The binder covers a largely helical surface of a multi-sensor signal transduction multi-kinase from Bacillaceae, where aromatic side chains and histidines lie beside a run of glutamates. All structures and binding outcomes here are computed predictions, with no experimental measurements behind them.

Target sequence: MTELKNFLYELHRYADQTHTLKDAYEKLPEAEKQKVMKTAPASVRSPEEFFHPVFSWLESMHSEFEVENEE

Starting antibody Fv: VH: QVQLVQSGAEVKKPGSSVKVSCKASGYIFTGFAISWVRQAPGQGLEYLGIIIPENGTTNYNEKFKGRVTITADKSTSTAYMELSSLRSEDTAVYYCARFLYLSGLLIGFNSVWGQGTMVTVSS VL: DVVMTQSPLSLPVTLGQPASISCRSSQSLLNSDGFILFYWFQQRPGQSPRRLIYKGSTRSSGVPDRFSGSGSGTDFTLKISRVEAEDVGVYYCMQSFQLPLTFGQGTKLEIK

Co-folded model of the target and the binder:
Amino acid sequence: MTELKNFLYELHRYADQTHTLKDAYEKLPEAEKQKVMKTAPASVRSPEEFFHPVFSWLESMHSEFEVENEE
Amino acid sequence: QVQLVQSGAEVKKPGSSVKVSCKASGYIFTGFAISWVRQAPGQGLEYLGIIIPENGTTNYNEKFKGRVTITADKSTSTAYMELSSLRSEDTAVYYCARFLYLSGLLIGFNSVWGQGTMVTVSS
Amino acid sequence: DVVMTQSPLSLPVTLGQPASISCRSSQSLLNSDGFILFYWFQQRPGQSPRRLIYKGSTRSSGVPDRFSGSGSGTDFTLKISRVEAEDVGVYYCMQSFQLPLTFGQGTKLEIK
């Protein structure tokens, strides 16, 4: 297994974890969302925003480095 | 190269079973779900079921519940679909296809399909 | 189950002319991530289905730009700006919003 394939696999696992975190946050009542965000570093806007950039990176990696069998 | 290569065509008698294999290559097998879809001659596409190879979780179309079993062997990067109690209306081309799976999300932006396996059920 | 309804089921087209295929879902395919879990596949004669459009409007890698998808709720359209001979085949819509995966009936595109 190449190091690039392993990086892609780890990026997938990371995307999965950020999606799980997003879902857990979205299930919180609004008052608890506010409590969670008060503990976050100033640069963090919301757990909901971690997923999308990571997923976009995963999309780009698959588009760039996986050749689909079209023949 | 990302590929799904399926086992060869089969001719079966009614009442028997068929097991179709789908060997994956060019990617880490456990990172994707494998779905099974069939197409009867001159007809559209019909979902049979899906497996998440990492943990073995499956879902089956209720139309086929009790007759379809989907498994995966992580060590050989191979998924299997077994259809039992075959009838003539089960004559179809059977496809495997991969989809990206994240917990709570199934998305087909990089879907890859196998070449298809013709299964003929005749008396 | 989400019902996917395609129209037309048969689409004869003159080479070089535009083509349009519609698909309607029985419910919204927009998920909580903001993704539209809707797809177009092309199946050329004798071949496996191949991806064209995912997320409602995003063209898959390697698909010519004469193919475009639109729609955001329950009504989706695939357009081919200028039909070429290689576009002959059957086009299917699909949803992955929930299991079971469901497909439209297919639209057979032919050159007349």
């Amino acid at each position: 297994m190449t190091e690039l394939k392993n990086f892609l696999y780890e990026l997938h696992r990371y995307a999965d974890q950020t999606h799980t975190l997003k879902d857990a946050y979205e299930k919180l009542p609004e008052a608890e969302k506010q409590k969670v965000m008060k503990t976050a570093p100033a640069s963090v806007r919301s757990p909901e925003e971690f997923f999308h950039p990571v997923f976009s990176w995963l999309e780009s990696m698959h588009s760039e480095f996986e050749v689909e069998n079209e023949e | 190269q990302v590929q799904l290569v399926q086992s060869g065509a089969e001719v079966k008698k009614p009442g028997s079973s068929v097991k179709v294999s789908c060997k994956a290559s060019g990617y880490i097998f456990t990172g994707f779900a494998i779905s099974w879809v069939r197409q009867a001659p001159g007809q559209g596409l019909e979902y049979l079921g899906i497996i998440i190879p990492e943990n073995g979780t499956t879902n089956y179309n209720e139309k086929f519940k009790g007759r379809v079993t989907i498994t995966a062997d992580k060590s050989t990067s191979t998924a299997y679909m077994e259809l039992s109690s075959l009838r003539s209306e089960d004559t179809a081309v059977y496809y495997c296809a991969r989809f990206l799976y994240l917990s709570g999300l199934l998305i087909g932006f990089n879907s890859v399909w196998g070449q298809g396996t013709m299964v003929t059920v005749s008396s | 189950d989400v019902v996917m309804t395609q129209s037309p089921l048969s689409l004869p087209v003159t080479l070089g002319q535009p083509a349009s295929i519609s698909c309607r879902s029985s419910q919204s395919l927009l998920n909580s991530d903001g993704f539209i879990l809707f797809y177009w596949f092309q199946q050329r004669p004798g071949q496996s289905p191949r991806r064209l459009i995912y997320k409602g409007s995003t063209r898959s890698s390697g698909v010519p730009d004469r193919f475009s998808g639109s729609g955001s709720g329950t009504d989706f359209t695939l357009k081919i700006s200028r039909v070429e001979a290689e576009d002959v085949g059957v086009y299917y819509c699909m949803q992955s919003f929930q299991l079971p995966l469901t497909f439209g009936q297919g639209t057979k595109l032919e050159i007349k």

Binder residues carry H: for the heavy chain or L: for the light chain, and target residues have no prefix. Numbering is sequential along each chain and follows no antibody scheme.

At the start, CDR-H3 lays H:Leu100 and H:Leu102 across the surface between His12 and Phe55, while H:Arg98 pairs with Glu66. CDR-H1 meets Tyr9, His12 and His62, and CDR-L1 covers His19, Lys22, Phe51 and His52. This design is the initial lead.

If the binder takes on H:isoleucine 28 to methionine and H:asparagine 110 to arginine, its engagement with the target will likely be about the same. In CDR-H1, methionine keeps the packing against Tyr9 and adds His12. In CDR-H3, arginine replaces a hydrogen bond to Glu66 with salt bridges to Glu66 and Glu70. The added contacts bring no clear predicted gain, and the starting design stays.

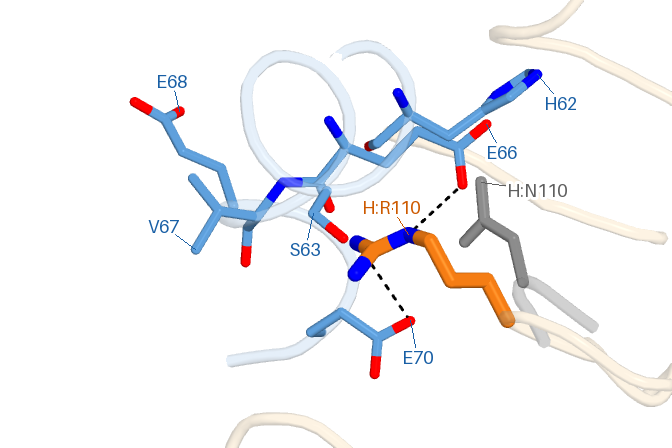
H:asparagine 110 to arginine near His62, Ser63, Glu66, Glu68 and Glu70, with the old side chain gray, the new one orange and target residues blue. In every panel, a dashed line is a polar contact in that particular model; some don't hold up in repeat predictions, and the text doesn't count them.

With H:asparagine 110 to arginine alone, the binder is expected to bind more tightly. Where asparagine only hydrogen-bonds to Glu66, arginine lies along His62 and Ser63, bonds to the Glu66 backbone and forms salt bridges with Glu66 and Glu68. A long cation plausibly suits this acidic stretch, and H:Met28 appears to offset that benefit in the previous variant. This becomes the current lead.

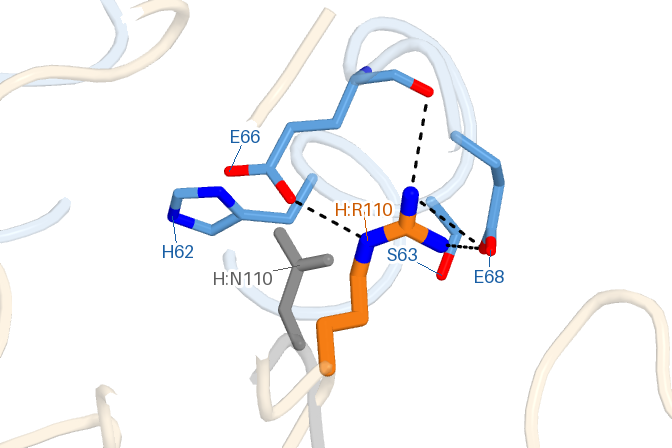
H:asparagine 110 to arginine beside His62, Ser63, Glu66 and Glu68.

Compared with the current lead, the H:arginine 110 to glycine variant is predicted to bind worse. Glycine makes no lasting target contact, so the salt bridges disappear, and neighboring H:Phe109 leaves Glu59 and His62. This supports a contribution from the arginine side chain, which is retained.

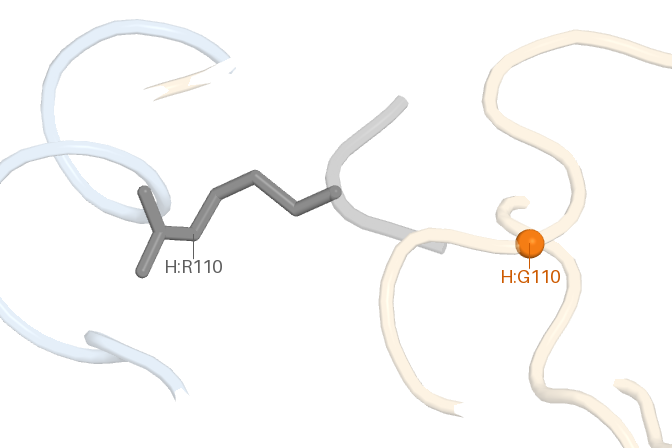
H:arginine 110 to glycine, with the old binder overlaid on the new pose and no target residue near enough to draw.

If L:phenylalanine 35 to serine is introduced, engagement will likely be severely impaired. The CDR-L1 phenylalanine nestles against Phe51, His52 and Phe55, an aromatic patch that a small hydroxyl side chain probably cannot cover. The variant cannot be placed reliably on the target, so its new contacts are unknown. Phenylalanine stays.

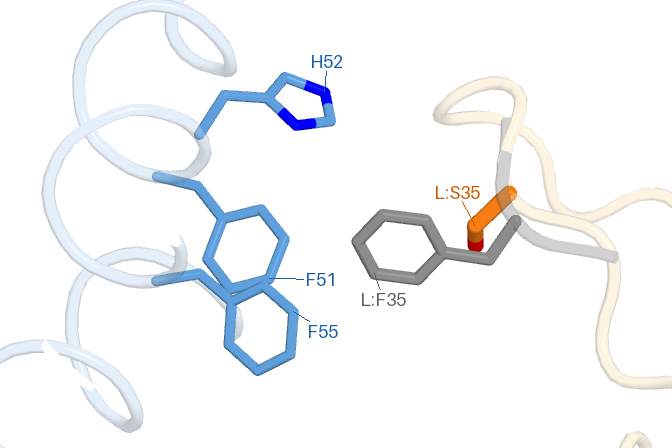
L:phenylalanine 35 to serine with Phe51, His52 and Phe55.

With H:glutamate 54 to lysine and H:leucine 105 to isoleucine, binding is expected to be less tight. The CDR-H2 position trades a glancing contact with Tyr9 for one with Asp16. In CDR-H3, isoleucine settles against His19, which leucine only grazes. Elsewhere, H:Leu100 loses Phe55 and L:Ser32 loses its backbone hydrogen bond to Lys22. Neither mutation can be blamed individually, and neither is kept.

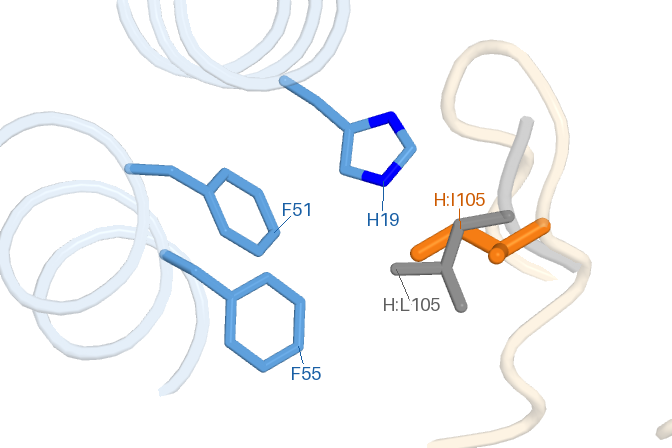
H:leucine 105 to isoleucine near His19, Phe51 and Phe55.

The H:glycine 31 to lysine variant has worse computed binding than the current lead. This CDR-H1 glycine hydrogen-bonds to His12 through its backbone. Lysine rests against Tyr9 and His12 instead, while H:Tyr101 and H:Leu102 lose their own His12 contacts. The long side chain seems to disturb the network around that histidine, and it is dropped.

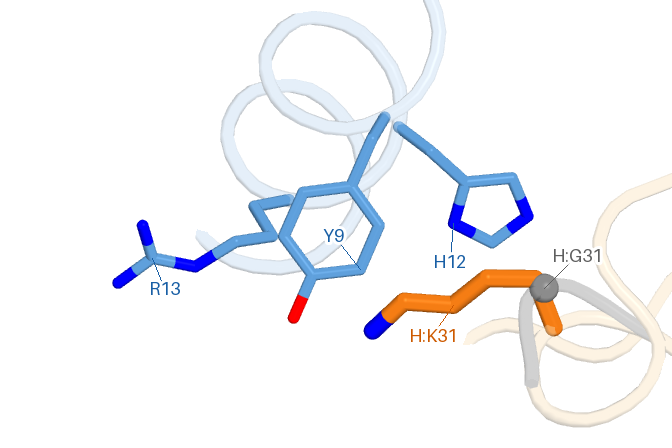
H:glycine 31 to lysine beside Tyr9, His12 and Arg13.

If the binder takes on H:glycine 31 to asparagine and H:glycine 108 to methionine, engagement will likely be enhanced. Asparagine preserves the backbone bond to His12, packs against His12 and His62, and adds hydrogen bonds to His62 and the Leu8 backbone. H:Glu54 also gains a bond to Tyr9. Position H:108 has no stable target contact before or after, so the compact amide is the likelier contributor, although its effect is not isolated. Both mutations enter the current lead.

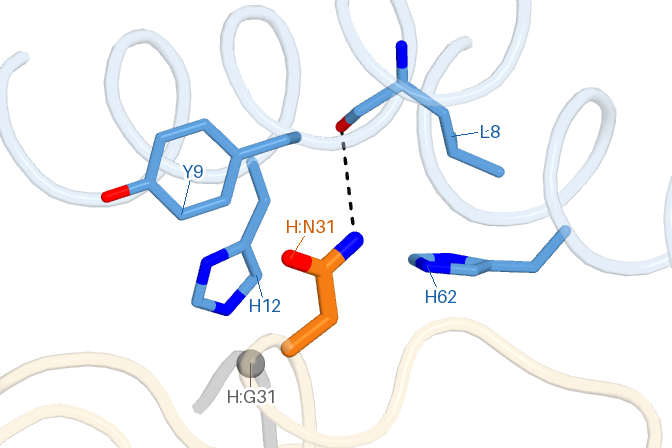
H:glycine 31 to asparagine among Leu8, Tyr9, His12 and His62.

With H:tyrosine 101 to arginine and H:leucine 102 to tyrosine, the binder is expected to bind far less tightly. Arginine keeps the backbone bond to His12 and pairs with Asp16, but approaches the like-charged Arg13. Leucine fits among His12, Ala15, Asp16, Phe51 and Phe55, whereas tyrosine retains only Ala15 and Phe55 while adding His19. Repulsion, a poorly fitting ring or both could be responsible. The pair is discarded.

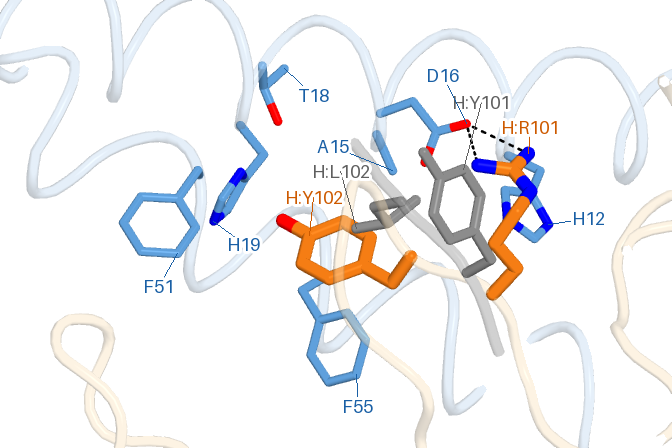
H:tyrosine 101 to arginine and H:leucine 102 to tyrosine near His12, Ala15, Asp16, His19, Phe51 and Phe55.

For the H:glycine 26 to histidine variant, predicted binding is roughly equivalent. Glycine skims Phe65, Glu66 and Asn69, and histidine likewise only brushes Phe65 and Asn69. This edge of CDR-H1 apparently has room for a ring but little use for it, and the current lead stands.

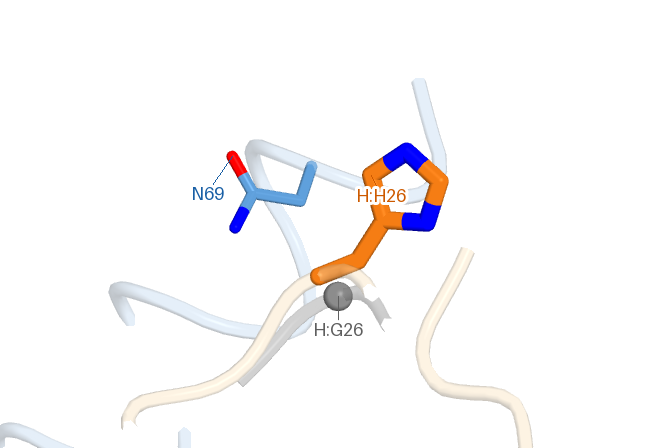
H:glycine 26 to histidine next to Asn69.

If H:asparagine 31 to glycine is combined with L:aspartate 33 to phenylalanine, engagement will likely be greatly impaired. The reversion removes the hydrogen bonds to Leu8 and His62. In CDR-L1, phenylalanine lies against His19, Lys22 and Phe51 but cannot reproduce aspartate's hydrogen bond to His19 or salt bridge to Lys22. Polar losses at both sites may contribute, and neither mutation is adopted.

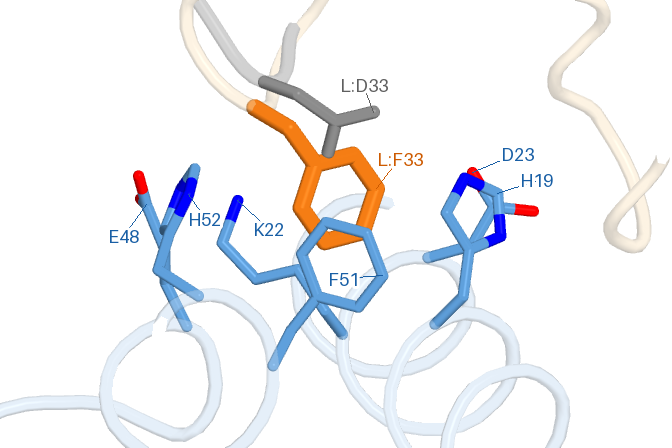
L:aspartate 33 to phenylalanine among His19, Lys22, Asp23, Phe51 and His52.

With H:glutamate 54 to isoleucine and H:leucine 105 to isoleucine, weaker binding is expected. H:Ile54 still touches Tyr9 but loses the hydrogen bond, and packing at H:105 shifts from Phe55 to His19. The L:Ser32 bond to Lys22 disappears, as in the earlier variant containing H:Ile105. That recurrence suggests the beta-branched side chain fits poorly, though it is not tested alone. The current lead is unchanged.

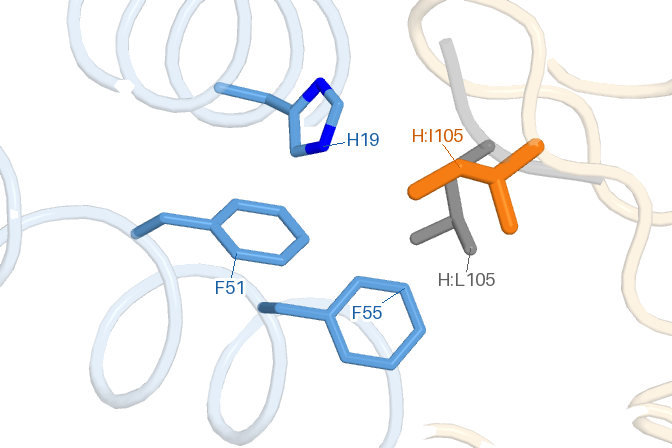
H:leucine 105 to isoleucine alongside His19, Phe51 and Phe55.

The H:asparagine 31 to phenylalanine variant is predicted to bind worse than the current lead. The ring contacts Leu8, Tyr9, His12 and His62, but all of asparagine's hydrogen bonds to the target go, as does the bond from H:Glu54 to Tyr9. Broader packing seems a poor exchange for directed polar contacts here, so asparagine remains.

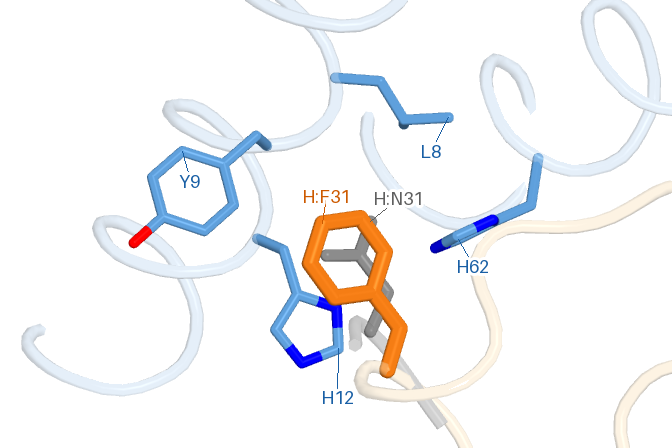
H:asparagine 31 to phenylalanine amid Leu8, Tyr9, His12 and His62.

If the binder takes on both H:asparagine 31 to phenylalanine and H:phenylalanine 109 to aspartate, engagement will likely be impaired. H:Phe31 again lacks the hydrogen bonds and now packs only against Tyr9 and His12. In CDR-H3, aspartate gives up the ring's packing against Glu59 and His62, just grazing the latter. Since H:Phe31 is unfavorable alone, this says little about the aspartate. The pair is set aside.

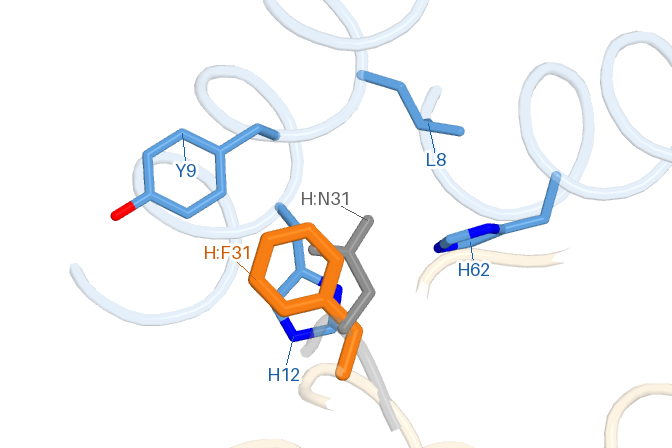
H:asparagine 31 to phenylalanine facing Leu8, Tyr9, His12 and His62.

With L:aspartate 33 to leucine, the binder is expected to bind much less tightly. Leucine keeps the backbone bond to His52 and packs against His19, Lys22 and Phe51, but forfeits the His19 hydrogen bond and Lys22 salt bridge. H:Asn31 also loses its bond to His62. This single mutation suggests that the carboxylate is valuable despite nearby Asp23, and aspartate is kept.

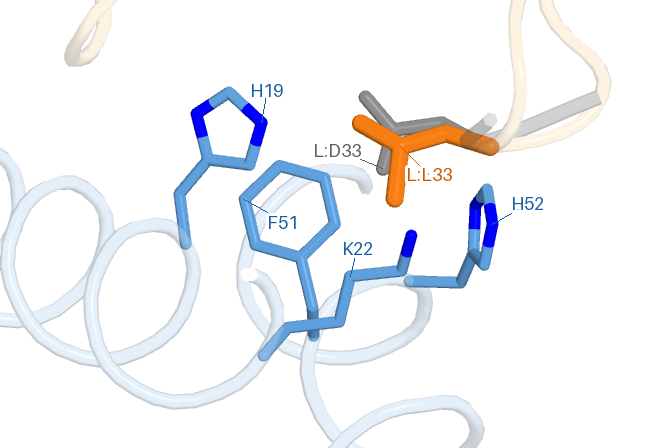
L:aspartate 33 to leucine beside His19, Lys22, Phe51 and His52.

The variant pairing H:phenylalanine 109 to aspartate with H:serine 111 to asparagine has better computed binding than the current lead. The ring's contacts with Glu59 and His62 vanish, and neither new residue touches the target consistently, although H:Ile107 gains packing against Phe55. Direct contacts do not explain the improvement, which might reflect a change in CDR-H3 shape. Both mutations are carried forward.

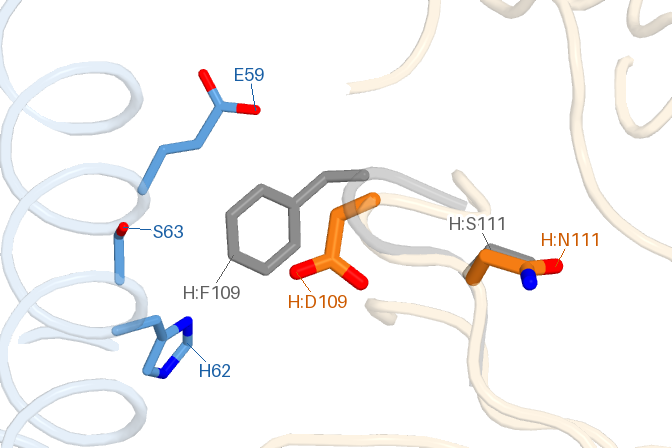
H:phenylalanine 109 to aspartate and H:serine 111 to asparagine with Glu59, His62 and Ser63.

If H:tyrosine 101 to phenylalanine and H:leucine 102 to glutamine are introduced, engagement will likely be sharply reduced. Phenylalanine retains the backbone bond to His12. Glutamine hydrogen-bonds to His12 and Asp16 and still meets Phe51 and Phe55, but loses leucine's packing against Ala15 and Asp16. Backbone bonds from H:Ser103 to His19 and L:Ser32 to Lys22 also go. Burying an amide here may cost more than its new bonds return, though the mutations are not separated. Neither is retained.

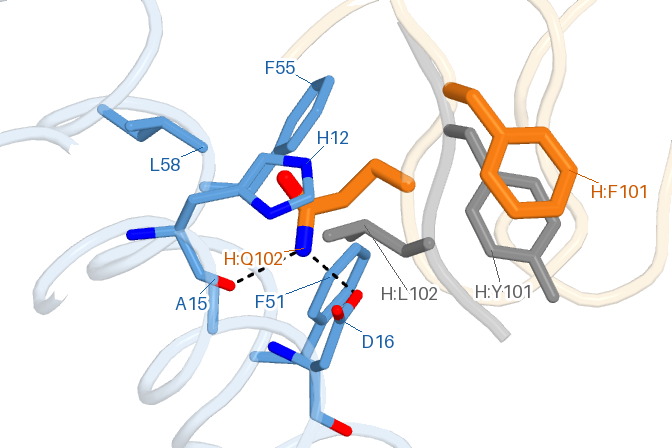
H:tyrosine 101 to phenylalanine and H:leucine 102 to glutamine among His12, Ala15, Asp16, Phe51, Phe55 and Leu58.

The best design overall carries H:Asn31, H:Met108, H:Asp109, H:Arg110 and H:Asn111, with the light chain unchanged. It is predicted to bind far better than the start, with moderate confidence in the modelled interface.

Final sequence: VH: QVQLVQSGAEVKKPGSSVKVSCKASGYIFTNFAISWVRQAPGQGLEYLGIIIPENGTTNYNEKFKGRVTITADKSTSTAYMELSSLRSEDTAVYYCARFLYLSGLLIMDRNVWGQGTMVTVSS VL: DVVMTQSPLSLPVTLGQPASISCRSSQSLLNSDGFILFYWFQQRPGQSPRRLIYKGSTRSSGVPDRFSGSGSGTDFTLKISRVEAEDVGVYYCMQSFQLPLTFGQGTKLEIK

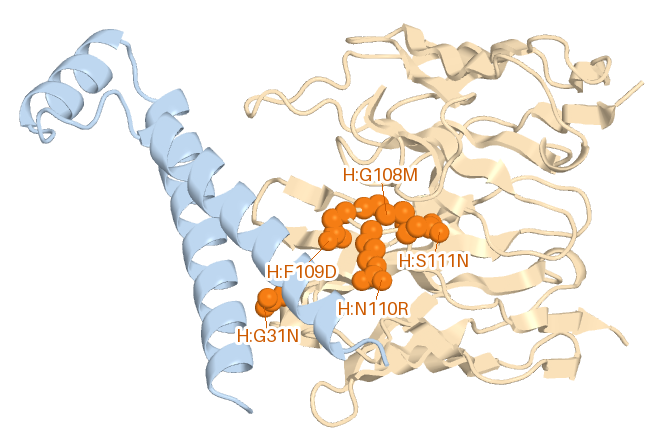
The whole final complex, with the target pale blue, the binder pale orange and side chains that differ from the start as orange spheres.

Against this target, the predictions favor nonpolar packing around Phe51 and Phe55, flanked by specific polar contacts. They support an aromatic ring at L:35 and, from paired mutations only, leucine at H:102 beside H:Tyr101. On the flanks they favor a carboxylate at L:33 for His19 and Lys22, a compact amide at H:31 between His12 and His62, and arginine at H:110 for Glu66 and its acidic neighbors. H:Asp109 and H:Asn111 are favored as a pair, while the separate value of H:Met108 is unknown.

The predictions disfavor hydrophobic replacements at L:33, serine at L:35, bulky side chains at H:31 and glycine at H:110. More tentatively, they argue against tyrosine or glutamine at H:102, and against isoleucine at H:105 combined with replacement of H:Glu54. They give little reward to extra packing that displaces an existing hydrogen bond or salt bridge without supplying another.